Shaping a minibinder for an Opitutae gamma-glutamylcyclotransferase

The starting design is a 77-residue minibinder that rests an N-terminal loop and two helices against gamma-glutamylcyclotransferase from Opitutae. All structures and binding effects described here are computed, and none has been measured.

Target sequence: MSNTRPKLFVYGTLRSGGEHEMARYLRANGEFVGAAELPNAALYIVGQHPGVVRSPKIRGSVKGELFELNDEAVLARLDRYEDCDLEAPKDSEYLRRQRLVRVGKSRKVRAWVYEYNRSVEGLKPLAGGVFRPLRD

Starting binder: RRRRRFRDLSREEIIERIKDELDFEHDDRDELEAELENIGSSSGYSEVEAKENLAAELMKFIESEIEFLKRLLEQYQ

Predicted starting complex, target first:
């Protein structure tokens, strides 16, 4: 049933400061909840976009934002933008997964995260785990 | 739609990611169990009930993920 609105953790071009049309779409079809962190994750620049990879071996976290989406249709639209097809995971550049993200000091919230589904071998992670969207 | 040249995950990278995910789920379960043991000591009355309901939901999610990942790992090993 859809009695609970889906939540989404964003860490890249979809963040609240972003000027991309899909960032605007998110803000129009969801509500900003607050700053959040994804633990045990590293952020990479893959082409012109950020992507996260998680591992227990990663001690850092990725900083981002939590949104509560109006409905599941918002996720379906974002899937097309992220090149995410859960029915064809091998062909997907990003896969969304449910993760526990930290809000504030101790609160854990279950949210969707688009995670990079290709190898990052040979890439360096961004220091600090923060991506800043391009601005005009 | 932006596609660039990518290197697919190797079988070994896939196995390691699945094992990493299992470790995460076990850690999340342990942490949630610890939080449940401490609910009454740091929360108000109505907050206790809300936390218990959320924790039950999260526990079901975590256990489902563990079972799925174990089956997935068997397929690759």
């Amino acid at each position: 049933m859809s009695n609970t609105r889906p939540k989404l953790f964003v860490y890249g071009t979809l963040r609240s400061g972003g000027e991309h049309e899909m960032a605007r779409y998110l803000r129009a079809n969801g509500e900003f909840v607050g700053a959040a962190e994804l633990p045990n994750a590293a952020l990479y620049i893959v082409g012109q976009h950020p992507g996260v990879v998680r591992s227990p071996k990663i001690r850092g976290s990725v900083k981002g934002e939590l949104f509560e989406l109006n409905d599941e249709a918002v996720l379906a639209r974002l899937d097309r933008y992220e090149d995410c097809d859960l029915e064809a995971p091998k062909d997907s550049e990003y896969l969304r997964r449910q993760r526990l993200v930290r809000v504030g000091k101790s609160r854990k919230v279950r949210a969707w995260v688009y995670e990079y589904n290709r190898s990052v071998e040979g890439l360096k992670p961004l220091a600090g785990g923060v991506f800043r969207p391009l601005r005009d | 739609r932006r596609r660039r040249r990518f290197r697919d995950l190797s079988r070994e990278e896939i196995i390691e990611r699945i094992k990493d995910e299992l470790d995460f789920e076990h850690d999340d379960r342990d942490e949630l169990e610890a939080e449940l043991e401490n609910i009454g000591s740091s929360s108000g009355y109505s907050e206790v009930e809300a936390k218990e309901n959320l924790a039950a939901e999260l526990m079901k999610f975590i256990e489902s993920e563990i079972e799925f990942l174990k089956r997935l790992l068997e397929q690759y090993q």

The binder's loop lies along target R118 and S119. In helix 1, binder R17 hydrogen-bonds to the target backbone, F24 packs against target N40 and R54 to P56, and several acidic side chains pair with target lysines and arginine. From helix 2, binder F61 touches target Q98 and R110. Each trial mutates the parent sequence, the best binder so far, and is compared with it.

Q: What does E21Y do in helix 1?

A: It gives a predicted loss. Binder E21 forms a salt bridge with target R99, though it also lies near the like-charged target E115. With tyrosine, no reliable pose emerges, perhaps because a bulky neutral ring suits this charged patch poorly. The parent sequence stands.

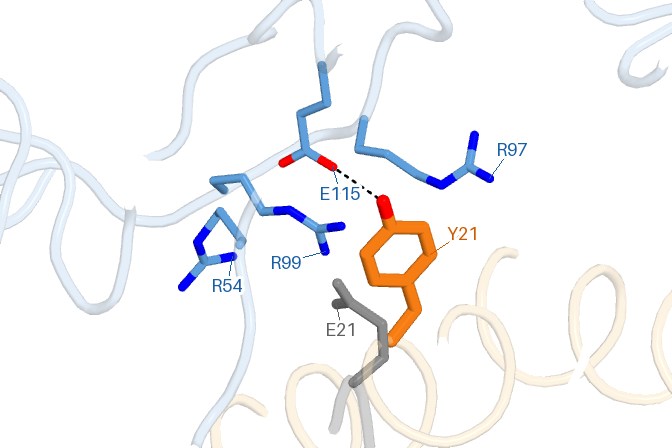
E21Y near target R54, R97, R99 and E115, with the old side chain gray, the new one orange and target residues blue. Only one of the repeated predictions is pictured each time, with dashes for its possible hydrogen bonds; a bond that most other predictions lack is treated as absent in the text.

Q: What about F6N/E21D, in the loop and helix 1?

A: The pair brings a predicted gain and is carried forward. Binder F6 packed against target E93 and R118, whereas N6 hydrogen-bonds to target Y116. The shorter D21 keeps its charge, pairs with target R97 as well as R99, and no longer crowds target E115. Either mutation could be responsible, since neither is tested alone.

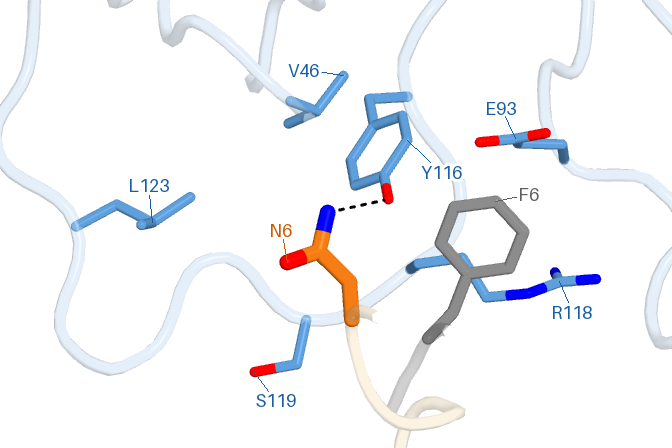
F6N among target E93, Y116, R118 and S119.

Q: Does E16S, in helix 1, matter?

A: The prediction is essentially unchanged. Binder E16 only grazes target K57 in this parent sequence, and serine makes no lasting contact, so little seems to be at stake. E16 stays.

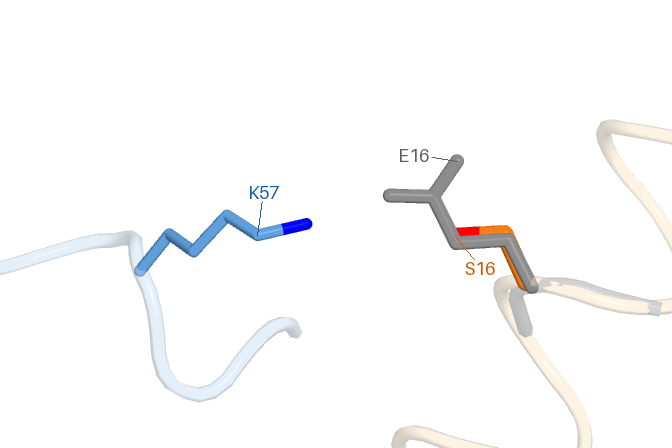
E16S beside target K57.

Q: How does F68W fare in helix 2?

A: It is a predicted tie, and F68 is retained. The larger ring packs against target R97, which phenylalanine hardly reaches. However, binder R7 loses a hydrogen bond to target S119 and binder D28 its salt bridge to target R110, possibly offsetting the added packing.

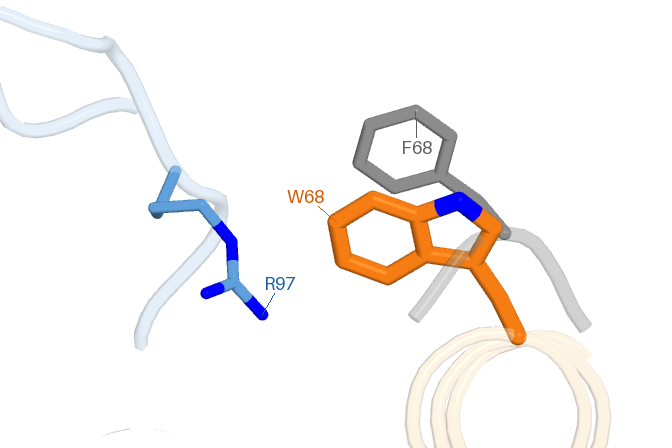
F68W beside target R97.

Q: What follows from E65I, also in helix 2?

A: A large predicted loss follows, and the mutation is dropped. Binder E65 forms a salt bridge with target R97, while the isoleucine variant has no dependable pose. A branched hydrocarbon may be a poor neighbor for that positive charge.

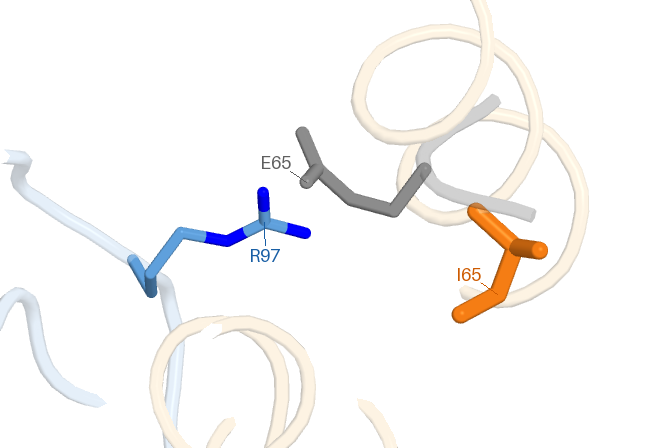
E65I near target R97, with the variant laid onto the earlier design's pose.

Q: And D8Y, in the loop?

A: This is a predicted gain, and Y8 joins the parent sequence. Binder residue 8 trades a salt bridge with target R118 for packing against it, plausibly because arginine's flat, charged end suits an aromatic ring. Binder Y76 also comes to rest on target K90, although binder N6 loses its hydrogen bond to target Y116.

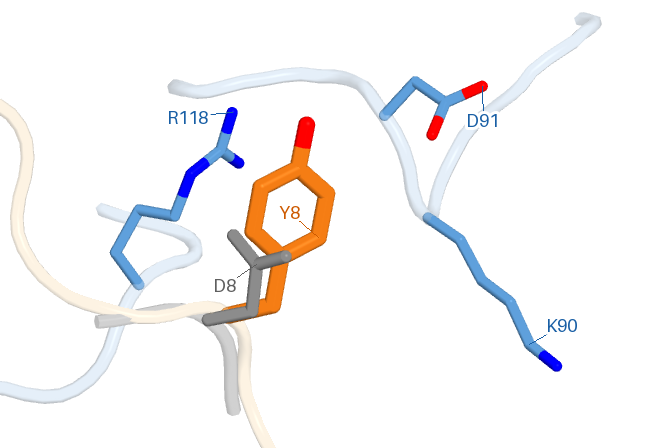
D8Y near target K90, D91 and R118.

Q: What happens with E13F in helix 1?

A: The predicted loss is large, so E13 remains. Binder E13 sits near target E121, and removing that like charge might seem helpful. Yet phenylalanine leaves the binder without a credible pose. The contacts do not explain why.

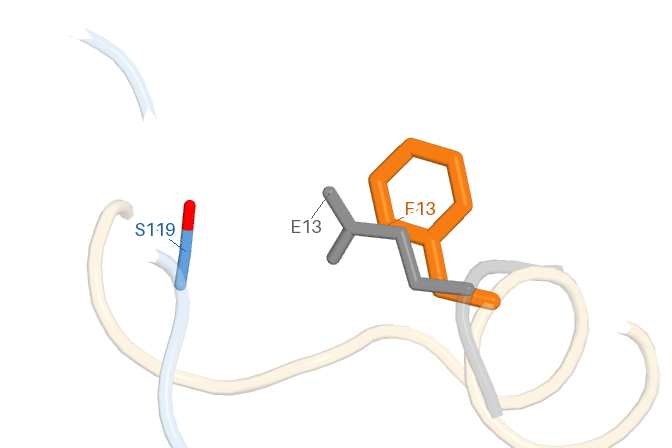
E13F beside target S119.

Q: Where does E25N, further along helix 1, lead?

A: It leads to a predicted gain and is kept. Binder E25 just brushes target Q98 and R99, and asparagine has no persistent contact, so any benefit is probably indirect. Binder N6 regains its hydrogen bond to target Y116 and binder D28 pairs with target K108, while binder R17 and D20 lose contacts with target V53 and S55, respectively.

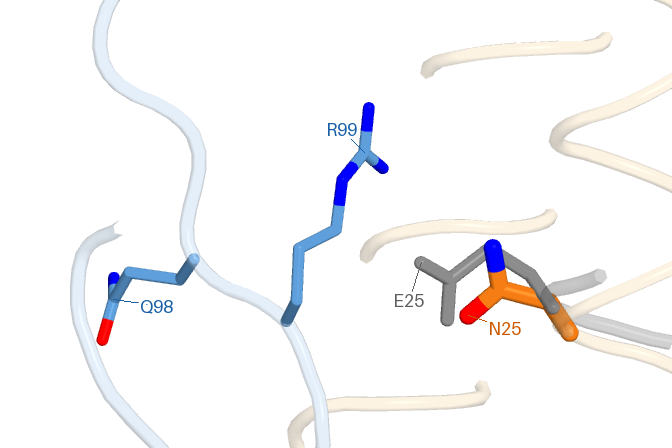
E25N near target Q98 and R99.

Q: What is the effect of R17M in helix 1?

A: A predicted loss results, and R17 stays. The binder's arginine hydrogen-bonds to the backbone of target Y116. Methionine is also long, but its side chain cannot donate that bond and finds no stable contact, which likely accounts for the outcome.

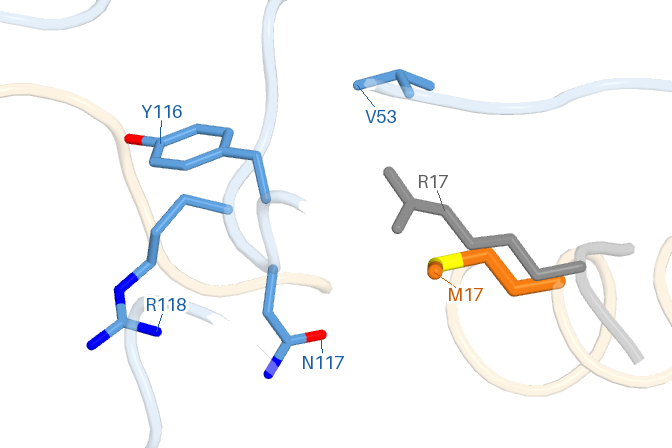
R17M near target V53, Y116, N117 and R118.

Q: What about F24D/F61S, one mutation in each helix?

A: Together they give a predicted loss and are discarded. Binder F24 packed against target N40, R54, S55 and P56, and binder F61 against target Q98, L100 and R110. Now D24 forms a salt bridge with target R54, and S61 a hydrogen bond with target R110. These polar links seem a poor exchange for broad packing, though neither mutation can be blamed individually.

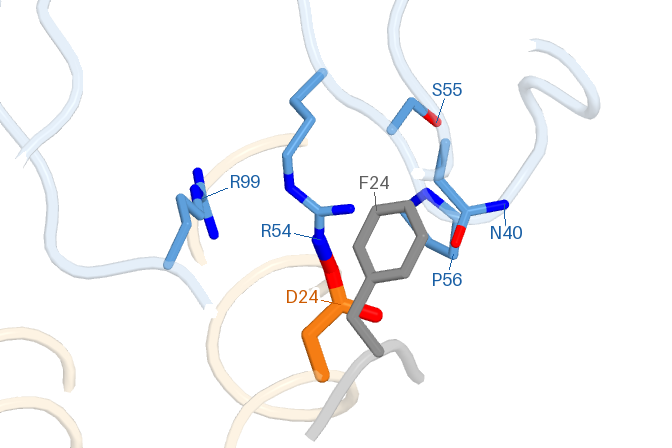
F24D near target N40, R54, S55 and P56.

Q: What does Y8F do in the loop?

A: It makes no clear predicted difference, so Y8 is kept. Both binder rings pack against target R118, suggesting that the ring matters and the hydroxyl is dispensable.

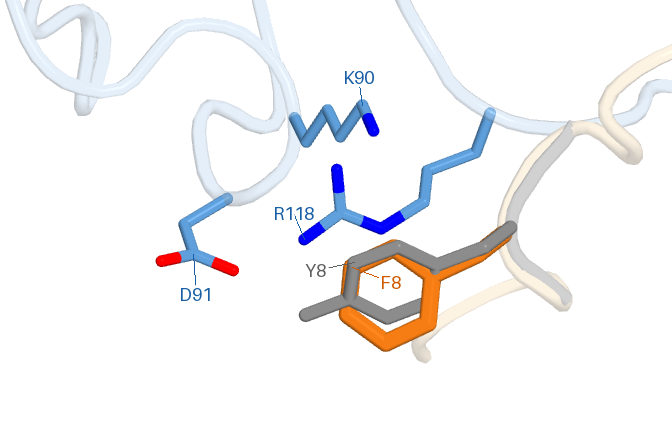
Y8F near target K90, D91 and R118.

Q: How does F24L fare in helix 1?

A: Leucine yields a predicted gain and enters the parent sequence. It covers the same target residues as phenylalanine: N40, R54, S55 and P56. Around it, binder R17 again packs on target V53, binder D20 again hydrogen-bonds to target S55, and binder D23 reaches target P56. A smaller hydrophobic side chain may let the helix settle better.

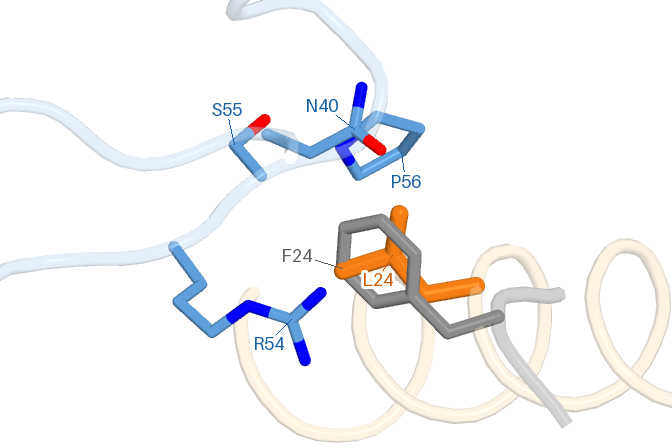
F24L against target N40, R54, S55 and P56.

Q: And its neighbor, with D23E?

A: The predicted outcome is level, and D23 remains. Either acid packs against target P56. Binder D21 adds a salt bridge to target R54, with no evident benefit.

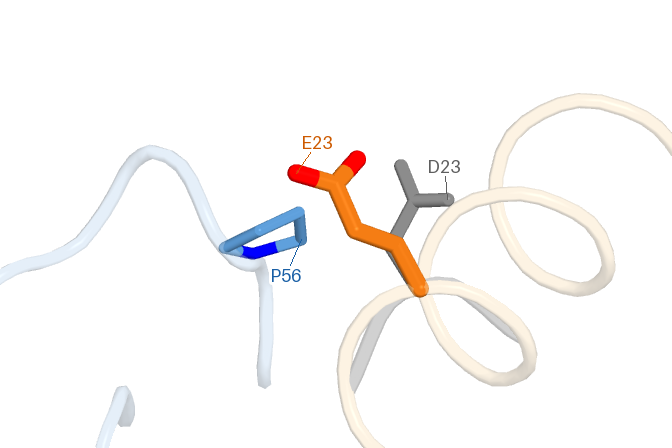
D23E beside target P56.

Q: What comes of I62F in helix 2?

A: It produces a predicted loss and is set aside. Both side chains pack on target L100, but with the ring present, binder F61 loses its own contact with that leucine, and binder E16 loses a salt bridge to target K57. The added bulk may displace its neighbor.

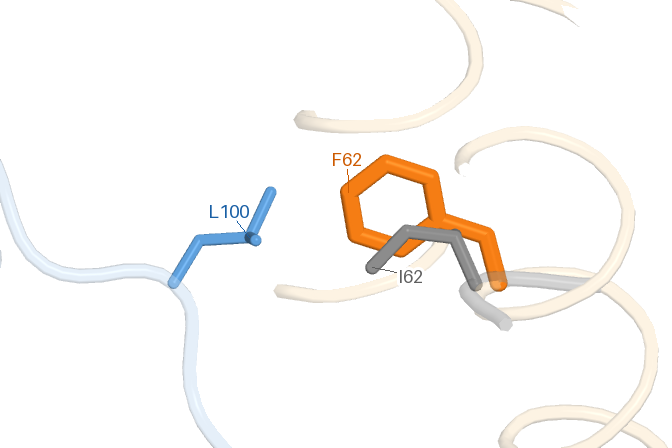
I62F against target L100.

Q: Does E49A, in helix 2, change anything?

A: No real change is predicted. Neither glutamate nor alanine at this binder position engages the target consistently, and the parent sequence keeps E49.

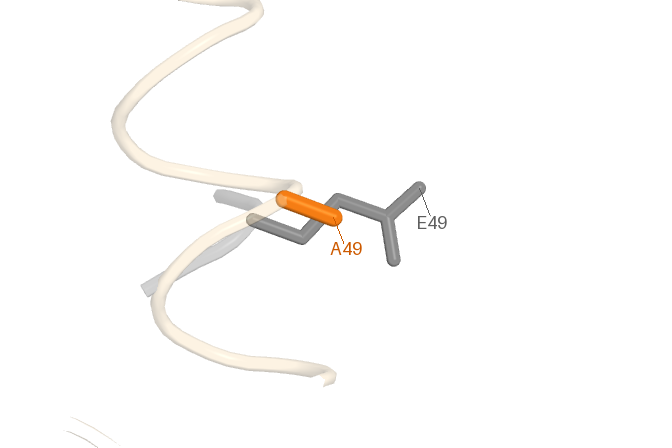
E49A, with no target residue close enough to be drawn.

Q: What does D28L do in helix 1?

A: A predicted gain makes this the new parent sequence. Binder D28 was lying against target L100, an awkward partner for a charge. Leucine packs on both target L100 and K108, whose long side chain offers hydrocarbon surface, so a better hydrophobic match is the likely reason. Binder D21 also picks up a salt bridge with target R54.

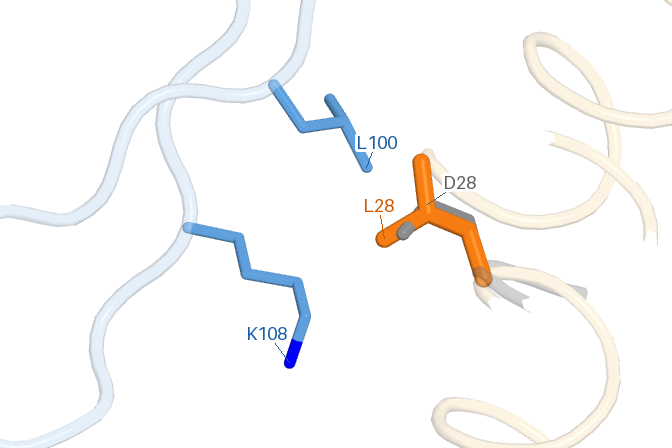
D28L against target L100 and K108.

Q: How about E65D in helix 2?

A: The result is predicted to be neutral, and E65 stays. The shorter acid gives up the salt bridge to target R97 and only skims target R99. That bridge therefore looks dispensable here, and the earlier trouble with isoleucine may reflect the loss of charge or polarity more generally.

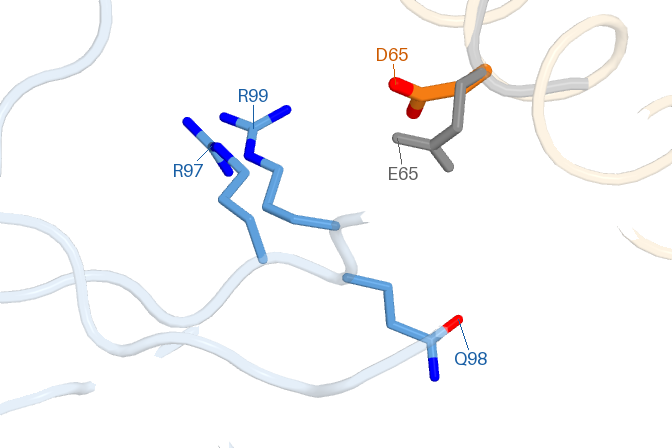
E65D near target R97, Q98 and R99.

Q: What happens with R2N/E37A, in the loop and helix 1?

A: There is neither a predicted gain nor a loss, and the pair is not adopted. Neither binder position holds a contact before or after. Binder R7 loses a hydrogen bond to target S119 at no apparent cost.

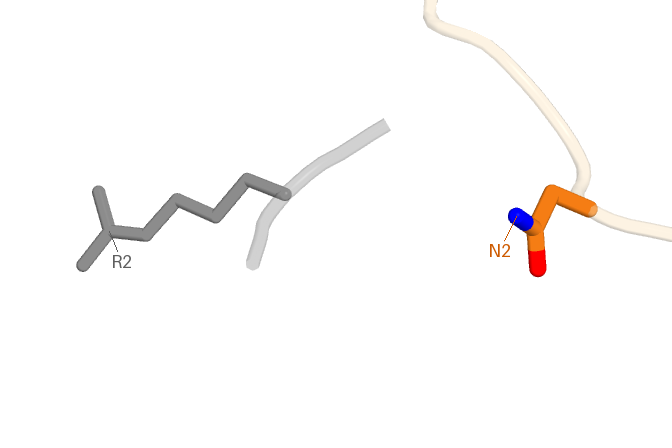
R2N, with the old binder laid onto the new pose and no target residue close enough to be drawn.

The best design overall carries F6N/D8Y/E21D/F24L/E25N/D28L. It shows a large predicted gain over the start, and its interface is modelled with confidence.

Final binder: RRRRRNRYLSREEIIERIKDDLDLNHDLRDELEAELENIGSSSGYSEVEAKENLAAELMKFIESEIEFLKRLLEQYQ

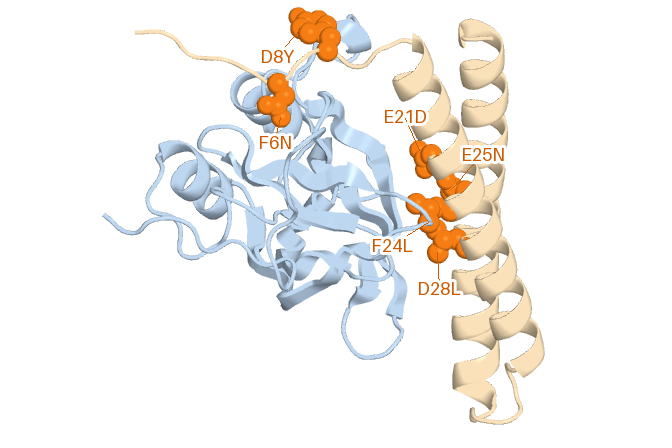
The whole final complex, with the target pale blue, the binder pale orange and side chains that differ from the start as orange spheres.

What, then, does this target want? The predictions favor acids facing its arginines: binder D21 among target R54, R97 and R99, and either acid at binder position 65. They favor an aromatic ring at binder position 8 against target R118, and binder R17 to bond with the target backbone. They also favor moderately sized hydrophobic side chains, with binder L24 on target N40 and R54 to P56, and binder L28 and I62 joining F61 around target L100. Asparagine is favored at binder position 25, apparently indirectly, and at position 6, though that was tested only alongside E21D.

The predictions argue against rings at binder positions 13, 21 and 62, isoleucine at 65, methionine at 17, and making 24 and 61 small and polar together. An extra contact is not enough in itself, and the mutations at positions that stay clear of the target throughout leave predicted binding about where it was.